# Binding a Mixed Nonpolar and Charged Surface on a Nucleoside 2-Deoxyribosyltransferase

How does a small protein grip a surface where greasy side chains sit right beside charged ones? Covering leucine and valine shelters them from water, but covering arginine or aspartate takes away water that must be replaced by suitable partners. That was the problem posed by the C-terminal helix and neighbouring loops of our target, a nucleoside 2-deoxyribosyltransferase from Comamonadaceae.

Here is the target sequence: MRAMNADSLRPRVYLAGPDIFRPDHPAVFHELKRLCSASGLEGVAPSDAELDLAGASGGDEEARRICQGNIDLIRSCNGVIANLQCFRGLEPDSGTVFEVGFAVALDKPVFAYGVPAGSYAERVQAERPCSADAEGMLREQADGTEVEGRGQRLNLMLTGSTVLAADAADAIRRLALVLGAHAR

And here is the starting design, a 70-residue minibinder: PGDGDPLTDEELVRIGKAQVAYIVAADPGATDDDFDRFAAAFKARYPETTDDVREVLKYLLHRFKREAAR

Predicted complex (target, then binder):
Amino acid sequence: MRAMNADSLRPRVYLAGPDIFRPDHPAVFHELKRLCSASGLEGVAPSDAELDLAGASGGDEEARRICQGNIDLIRSCNGVIANLQCFRGLEPDSGTVFEVGFAVALDKPVFAYGVPAGSYAERVQAERPCSADAEGMLREQADGTEVEGRGQRLNLMLTGSTVLAADAADAIRRLALVLGAHAR
Amino acid sequence: PGDGDPLTDEELVRIGKAQVAYIVAADPGATDDDFDRFAAAFKARYPETTDDVREVLKYLLHRFKREAAR
């Protein structure tokens, strides 16, 4: 890390989450970027990737270019703020989970928010009938599918690889401390 | 800033990061119990230490341990 003054050395953080699919996503990312700036970070939205989709030969090629663009953007960042809210069910958005896994593989810190209170197992039980089998394993009654436990708030690949924060502001503030950013 | 004022979270993380790095360098197998003892001593030395600072230092201990295991 080079020695530089605080204004010229702002760590960049990728803002992962299903927020990009909201009709009001420009306002959502504007606020997230404001919180990042207040903590001395540069917030980077998925929409900030400058992609050339002209000449794409169809939906598959567009998807590959978007995917690569987001990958490149994550590579350019020092950390990730991830919205792991439930998205269309009990799980977070799969695209966001991919981005978290990619960042973790690059040894970049990931701070997440939006995770519901309570354990994942409790939320499954609230949505559908479950019971313990003869060996004490919690299972969905419909088909016997094991309900993962260990008290985790999400799948252990996420809880074991990220820091779960109370909200976006908390995630941003704590990640800024990790990255050595200075509050403004 | 800091002209007799309590240390900021940023300053405390900078100080604590160096100490956590030293702990891991001396003992790559440092445990969460070792961290708890460090954190108690750190809070005693710097009473203005917040939960945010503590949690960041715990995160950094685990990060440094992963790096040392490579």

Every structure and outcome I will describe was computed, and none was measured in an experiment.

The binder began with two helices against the site. Helix 1 brought D9, E10 and V13 to target L177, while helix 3 ran from D52, beside target R173, through V56 and Y59 to R63, beside target D107. Each mutant was made from the best design so far, which I will call the incumbent, and compared with it.

## 1. E10K

Binder E10, on helix 1, rested against target L177 and hydrogen-bonded to the backbone of A183. With lysine there, predicted binding was reduced, and the starting design stayed. The mutant could not be placed reliably, but a positive charge may have been unwelcome near the target's arginine-bearing helix.

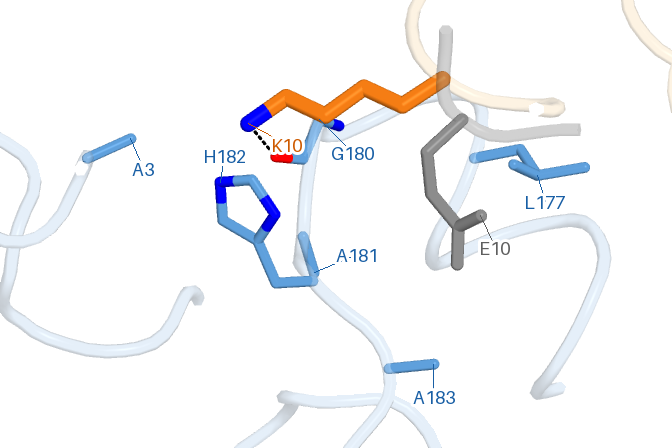
E10K is shown with the old side chain in gray, the new one in orange, and target residues, including L177, H182 and A183, in blue. Only one of the repeated predictions is pictured each time, with dashes for its possible hydrogen bonds; the description keeps to bonds found in a majority of the models.

## 2. R63E

On helix 3, binder R63 donated a hydrogen bond to the backbone of target D107. Reversing its charge was predicted to diminish binding greatly, so arginine remained. No dependable pose emerged. A plausible cause was repulsion between the new glutamate and the acidic side chain of D107.

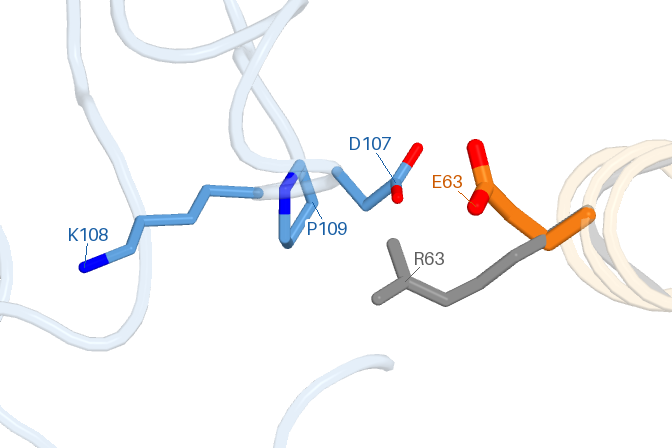
R63E is laid onto the earlier design's pose, beside target D107, K108 and P109.

## 3. D9V

Binder D9 lay against target L177, and this substitution replaced its carboxylate with a small hydrocarbon branch. The modelled interaction got much weaker, and the mutant was dropped. Its placement was too uncertain for contacts to explain why. A leucine neighbour, it seemed, did not automatically call for a nonpolar partner.

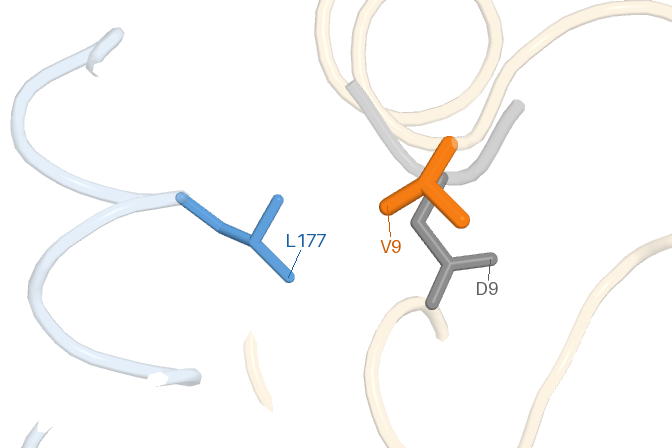
D9V is shown next to target L177.

## 4. V56M

Binder V56 sat in the middle of helix 3's contact face, touching target R174, L177 and V178. Methionine was predicted to be severely damaging, and the incumbent stood. Without a trustworthy pose, I can only infer that the longer chain was hard to fit where compact valine had nestled.

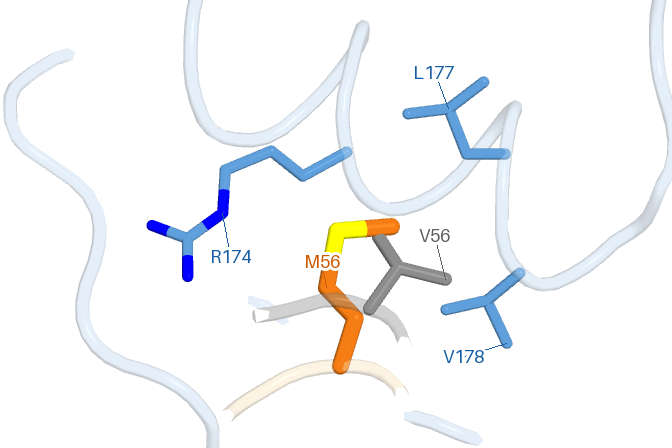
V56M appears among target R174, L177 and V178.

## 5. Y59L

The ring of binder Y59 spanned target P109, V163 and V178. Exchanging it for leucine was expected to reduce affinity sharply, so tyrosine was retained. The complex had no well-defined arrangement. Leucine, although hydrophobic, probably lacked the reach and flat surface needed to bridge these separate parts of the target.

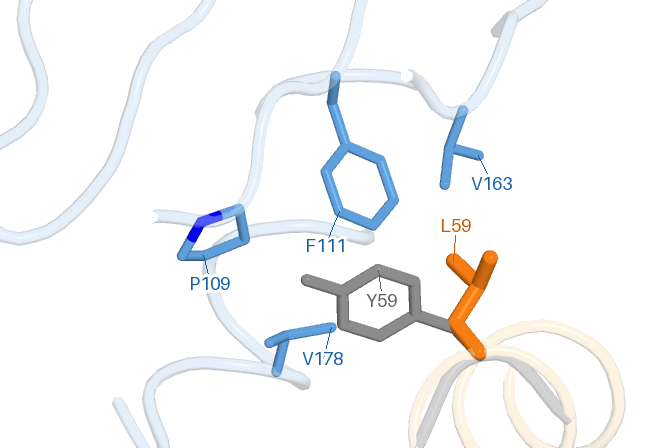
Y59L is superimposed on the earlier design's pose, with target P109, F111, V163 and V178.

## 6. L60F

Next door on helix 3, binder L60 only grazed target V178. Phenylalanine was predicted to boost binding greatly, and this mutant became the incumbent.

The new ring packed against V178, and the surrounding contacts shifted. Binder D52 gained packing against target R173, binder E55 against target R174, and binder Y59 against target F111. Meanwhile, binder R63 lost its hydrogen bond to the target backbone. The larger side chain probably filled a gap and reseated the helix, more than repaying that loss.

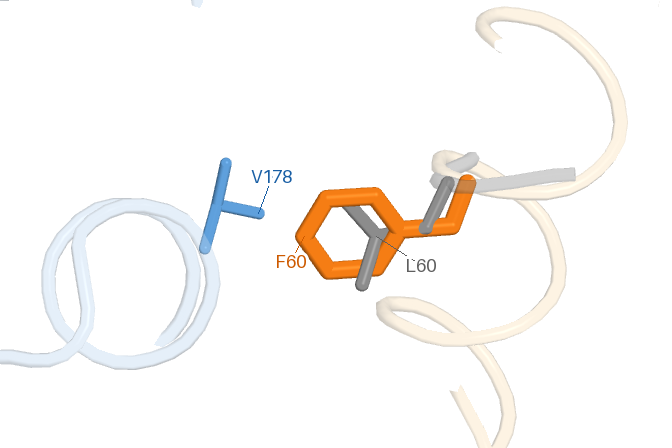
L60F is shown beside target V178.

## 7. V56E

With F60 now in place, binder V56 still contacted target R174, L177 and V178. When it became glutamate, predicted binding was greatly reduced, so valine stayed. No reliable pose was found. Glutamate could in principle pair with R174, but pushing a longer, charged chain against leucine and valine likely cost too much.

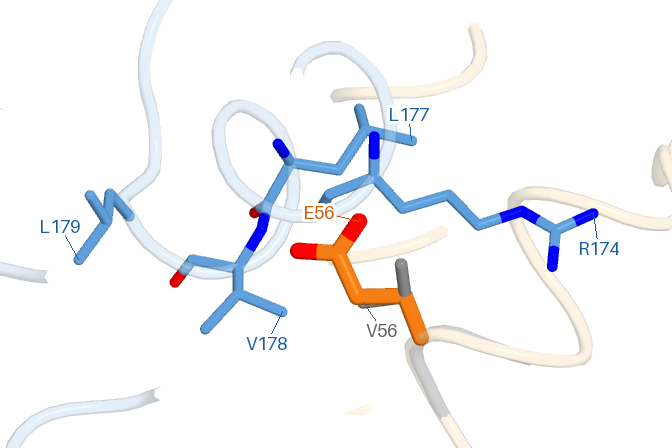
V56E is laid onto the earlier design's pose, near target R174, L177, V178 and L179.

## 8. D5E

Binder D5, in the loop before helix 1, had no lasting contact with the target. Lengthening it by one methylene was expected to enhance affinity, and E5 was carried forward. The glutamate made no steady contact either, and binder D52 lost its packing against target R173. The contacts did not explain this gain.

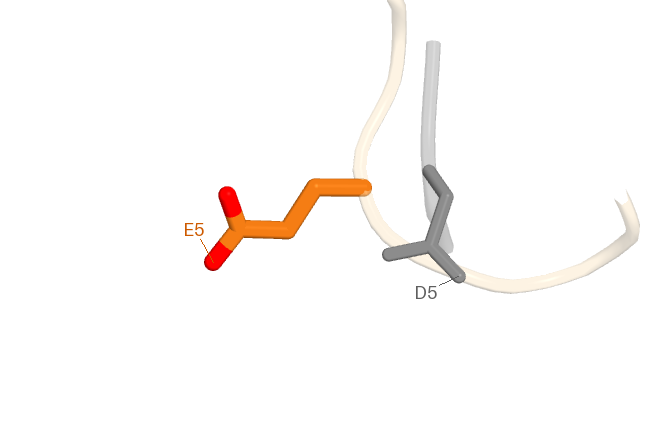
D5E is shown with no target residue near enough to draw.

## 9. L61F

Binder L61, on helix 3, did not consistently touch the target. With phenylalanine there, predicted binding was essentially unchanged, and the incumbent was kept. The ring found no partner. This was the same chemical swap as at position 60, but one step around a helix presumably pointed it away from the site.

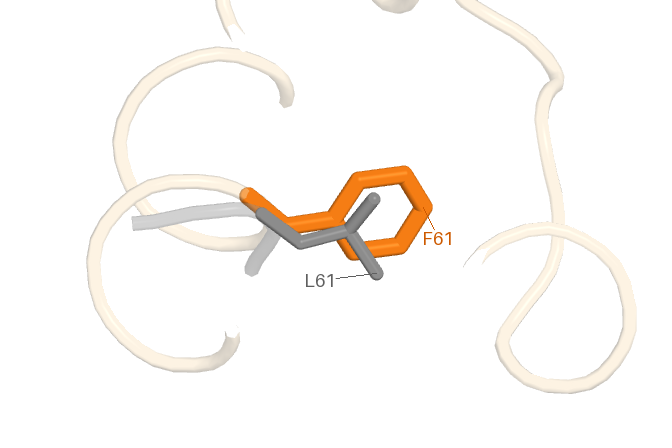
L61F is shown without target residues, none being close enough.

## 10. R63K

By this point, binder R63 no longer had a steady target contact. Lysine was predicted to be tolerated, with no clear benefit, and was not adopted. It too stayed off the target, although binder D52 regained packing against target R173. Set beside R63E, made in an earlier background, this suggested that charge mattered more here than arginine's particular shape.

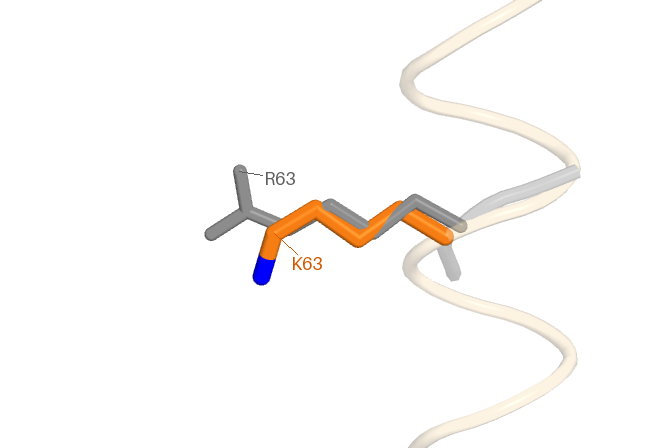
R63K is shown with no target residue within drawing range.

## 11. D9E

Binder D9 still leaned on target L177, and this substitution kept its charge while adding length. The modelled interaction got far weaker, so aspartate remained. E9 also touched L177, and binder E10 even gained a contact with target H182, so the contacts offered no clear explanation. Negative charge alone was apparently not enough.

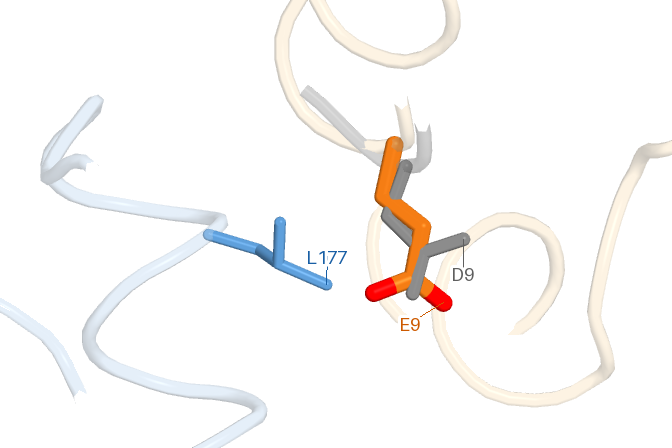
D9E appears alongside target L177.

## 12. E10H

In the incumbent, binder E10 touched target L177 and hydrogen-bonded to the A183 backbone. Histidine left predicted binding about the same and was not kept. Its ring lay against target L177, A181 and H182, and the backbone hydrogen bond moved to A181. One set of interactions seemed to have replaced another of similar worth.

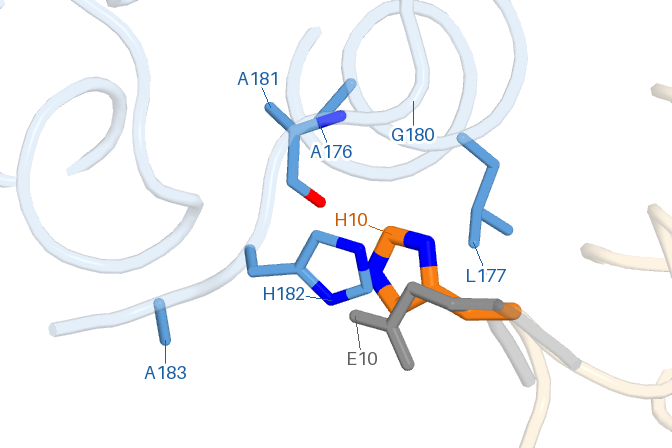
E10H is shown with target residues including L177, A181, H182 and A183.

## 13. E10L

The same binder glutamate, with its contact to target L177 and its bond to A183, was next replaced by leucine. This was predicted to be advantageous, and L10 joined E5 and F60 in the incumbent. Leucine settled against target L177, G180 and H182 with no hydrogen bond. Nonpolar packing, without a charge to strip of water, probably outweighed the lost bond.

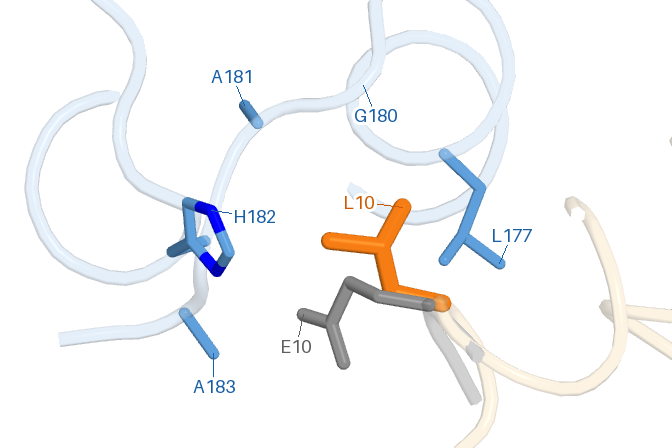
E10L is shown with target L177, G180, A181, H182 and A183.

## 14. E55S

Binder E55, on helix 3, lay along target R174. Shortening it to serine was predicted to be roughly neutral, and the incumbent stood. S55 both touched and hydrogen-bonded to R174, while a salt bridge that binder D52 by then made with that arginine disappeared. The gain and the loss may have cancelled.

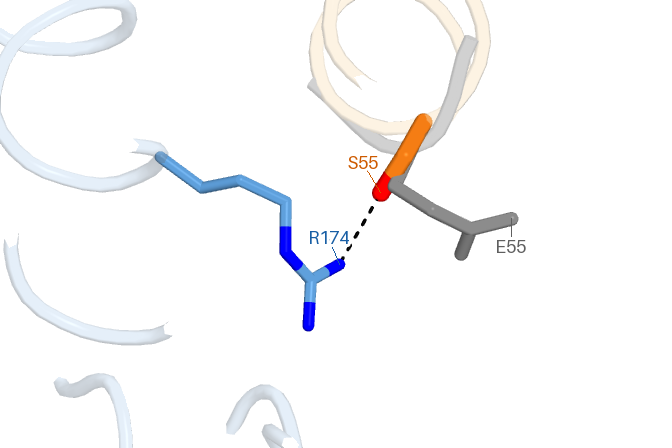
E55S appears next to target R174.

## 15. E55K

Here binder E55, still against target R174, had its charge reversed. Lysine was expected to reduce affinity greatly and was rejected. It still touched R174, and binder D52 again lost its salt bridge to that residue. Since serine had tolerated the same loss, the likelier culprit was a positive charge beside arginine, with no compensating hydrogen bond.

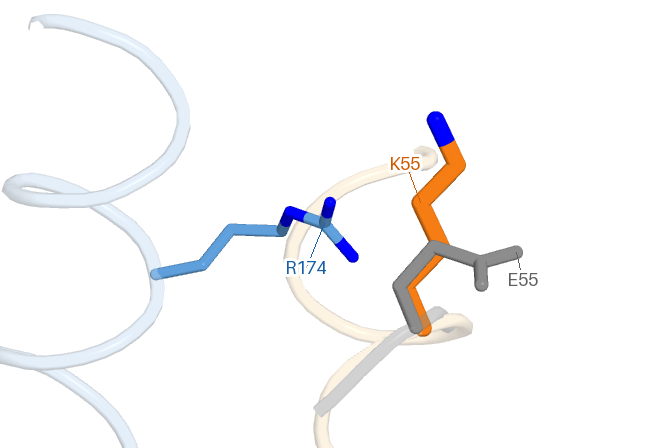
E55K is shown beside target R174.

## 16. F60E

The ring of binder F60 rested on target V178. Substituting glutamate was predicted to diminish binding severely, so phenylalanine stayed. E60 scarcely reached V178, much like the original leucine. Together, the three residues suggested that this spot rewarded a large nonpolar surface.

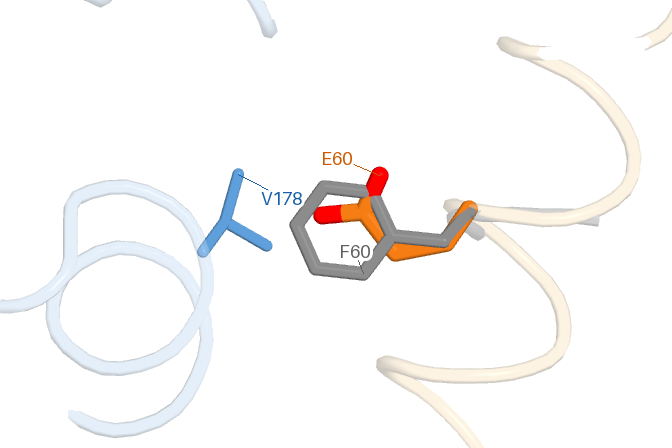
F60E is shown with target V178.

## 17. R14E

Binder R14, on helix 1, made no persistent target contact. After its change to glutamate, predicted binding was about the same, and arginine was retained. E14 did not engage the target either, which probably explained why this charge reversal mattered so little.

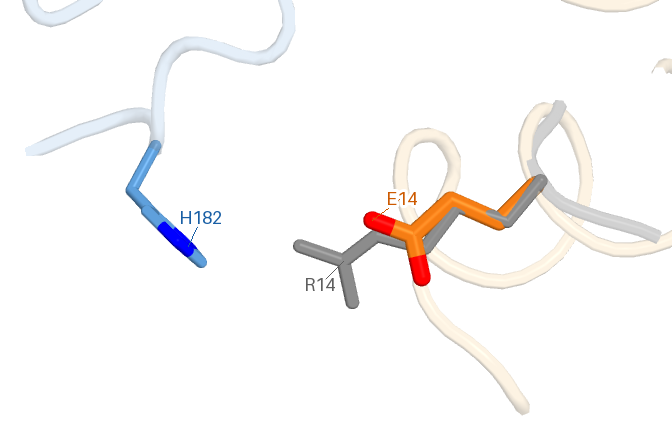
R14E appears with target H182.

## 18. D9M

Binder D9, against target L177, was exchanged for long, flexible methionine. The modelled interaction got weaker, and the incumbent held. Despite its length, M9 only brushed L177. Like valine and glutamate before it, methionine may have lacked the combination of shortness and polarity that suited this position.

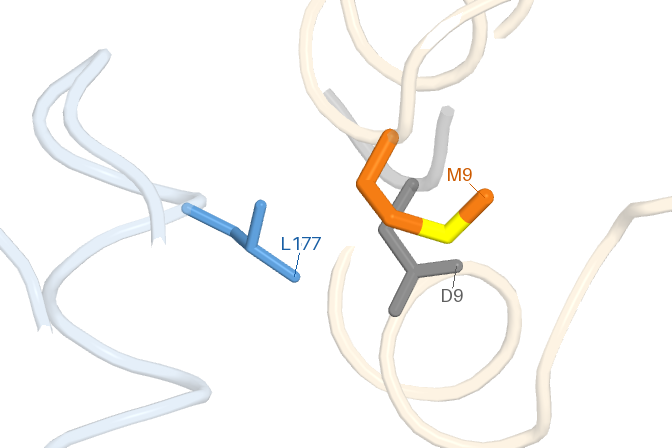
D9M is shown near target L177.

## What this target wants from a binder

The best design overall was D5E+E10L+L60F, whose predicted binding was greatly improved over the start, with a confidently modelled interface.

Here is its sequence: PGDGEPLTDLELVRIGKAQVAYIVAADPGATDDDFDRFAAAFKARYPETTDDVREVLKYFLHRFKREAAR

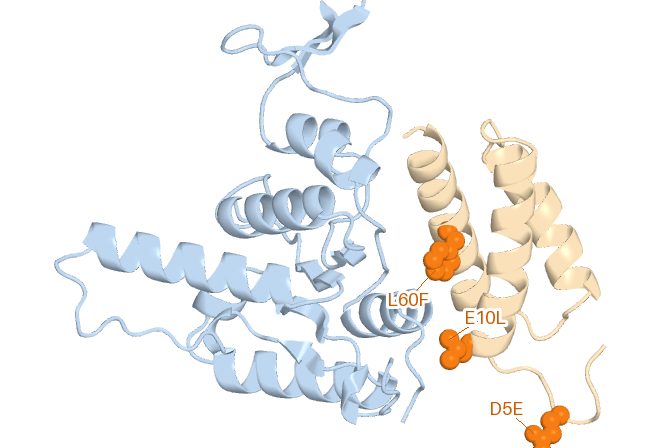
The whole final complex is shown with the target in pale blue, the binder in pale orange, and side chains that differ from the start as orange spheres.

So what should you take away? The predictions favored a closely fitted nonpolar centre over target L177 and V178. On the binder, that meant leucine at 10, compact valine at 56 and phenylalanine at 60, supported by V13, which was never varied. They also favored aromatic Y59, reaching across target P109, F111, V163 and V178.

Around that centre, the favored design offered complementary charges. Binder D52 formed salt bridges with target R173 and R174, despite lying near acidic D170, and binder R70 paired with target D107, though neither binder position was tested. The predictions accepted glutamate or serine at binder position 55, and arginine or lysine at 63. They preferred aspartate at 9 and glutamate at 5, for reasons the contacts left unclear.

Finally, the predictions argued against lysine at binder positions 10 and 55, glutamate at 56, 60 and 63, a longer chain at 56, and giving up either ring at 59 or 60. They favored matching each side chain's shape to the nonpolar patch and keeping like charges apart at its edge.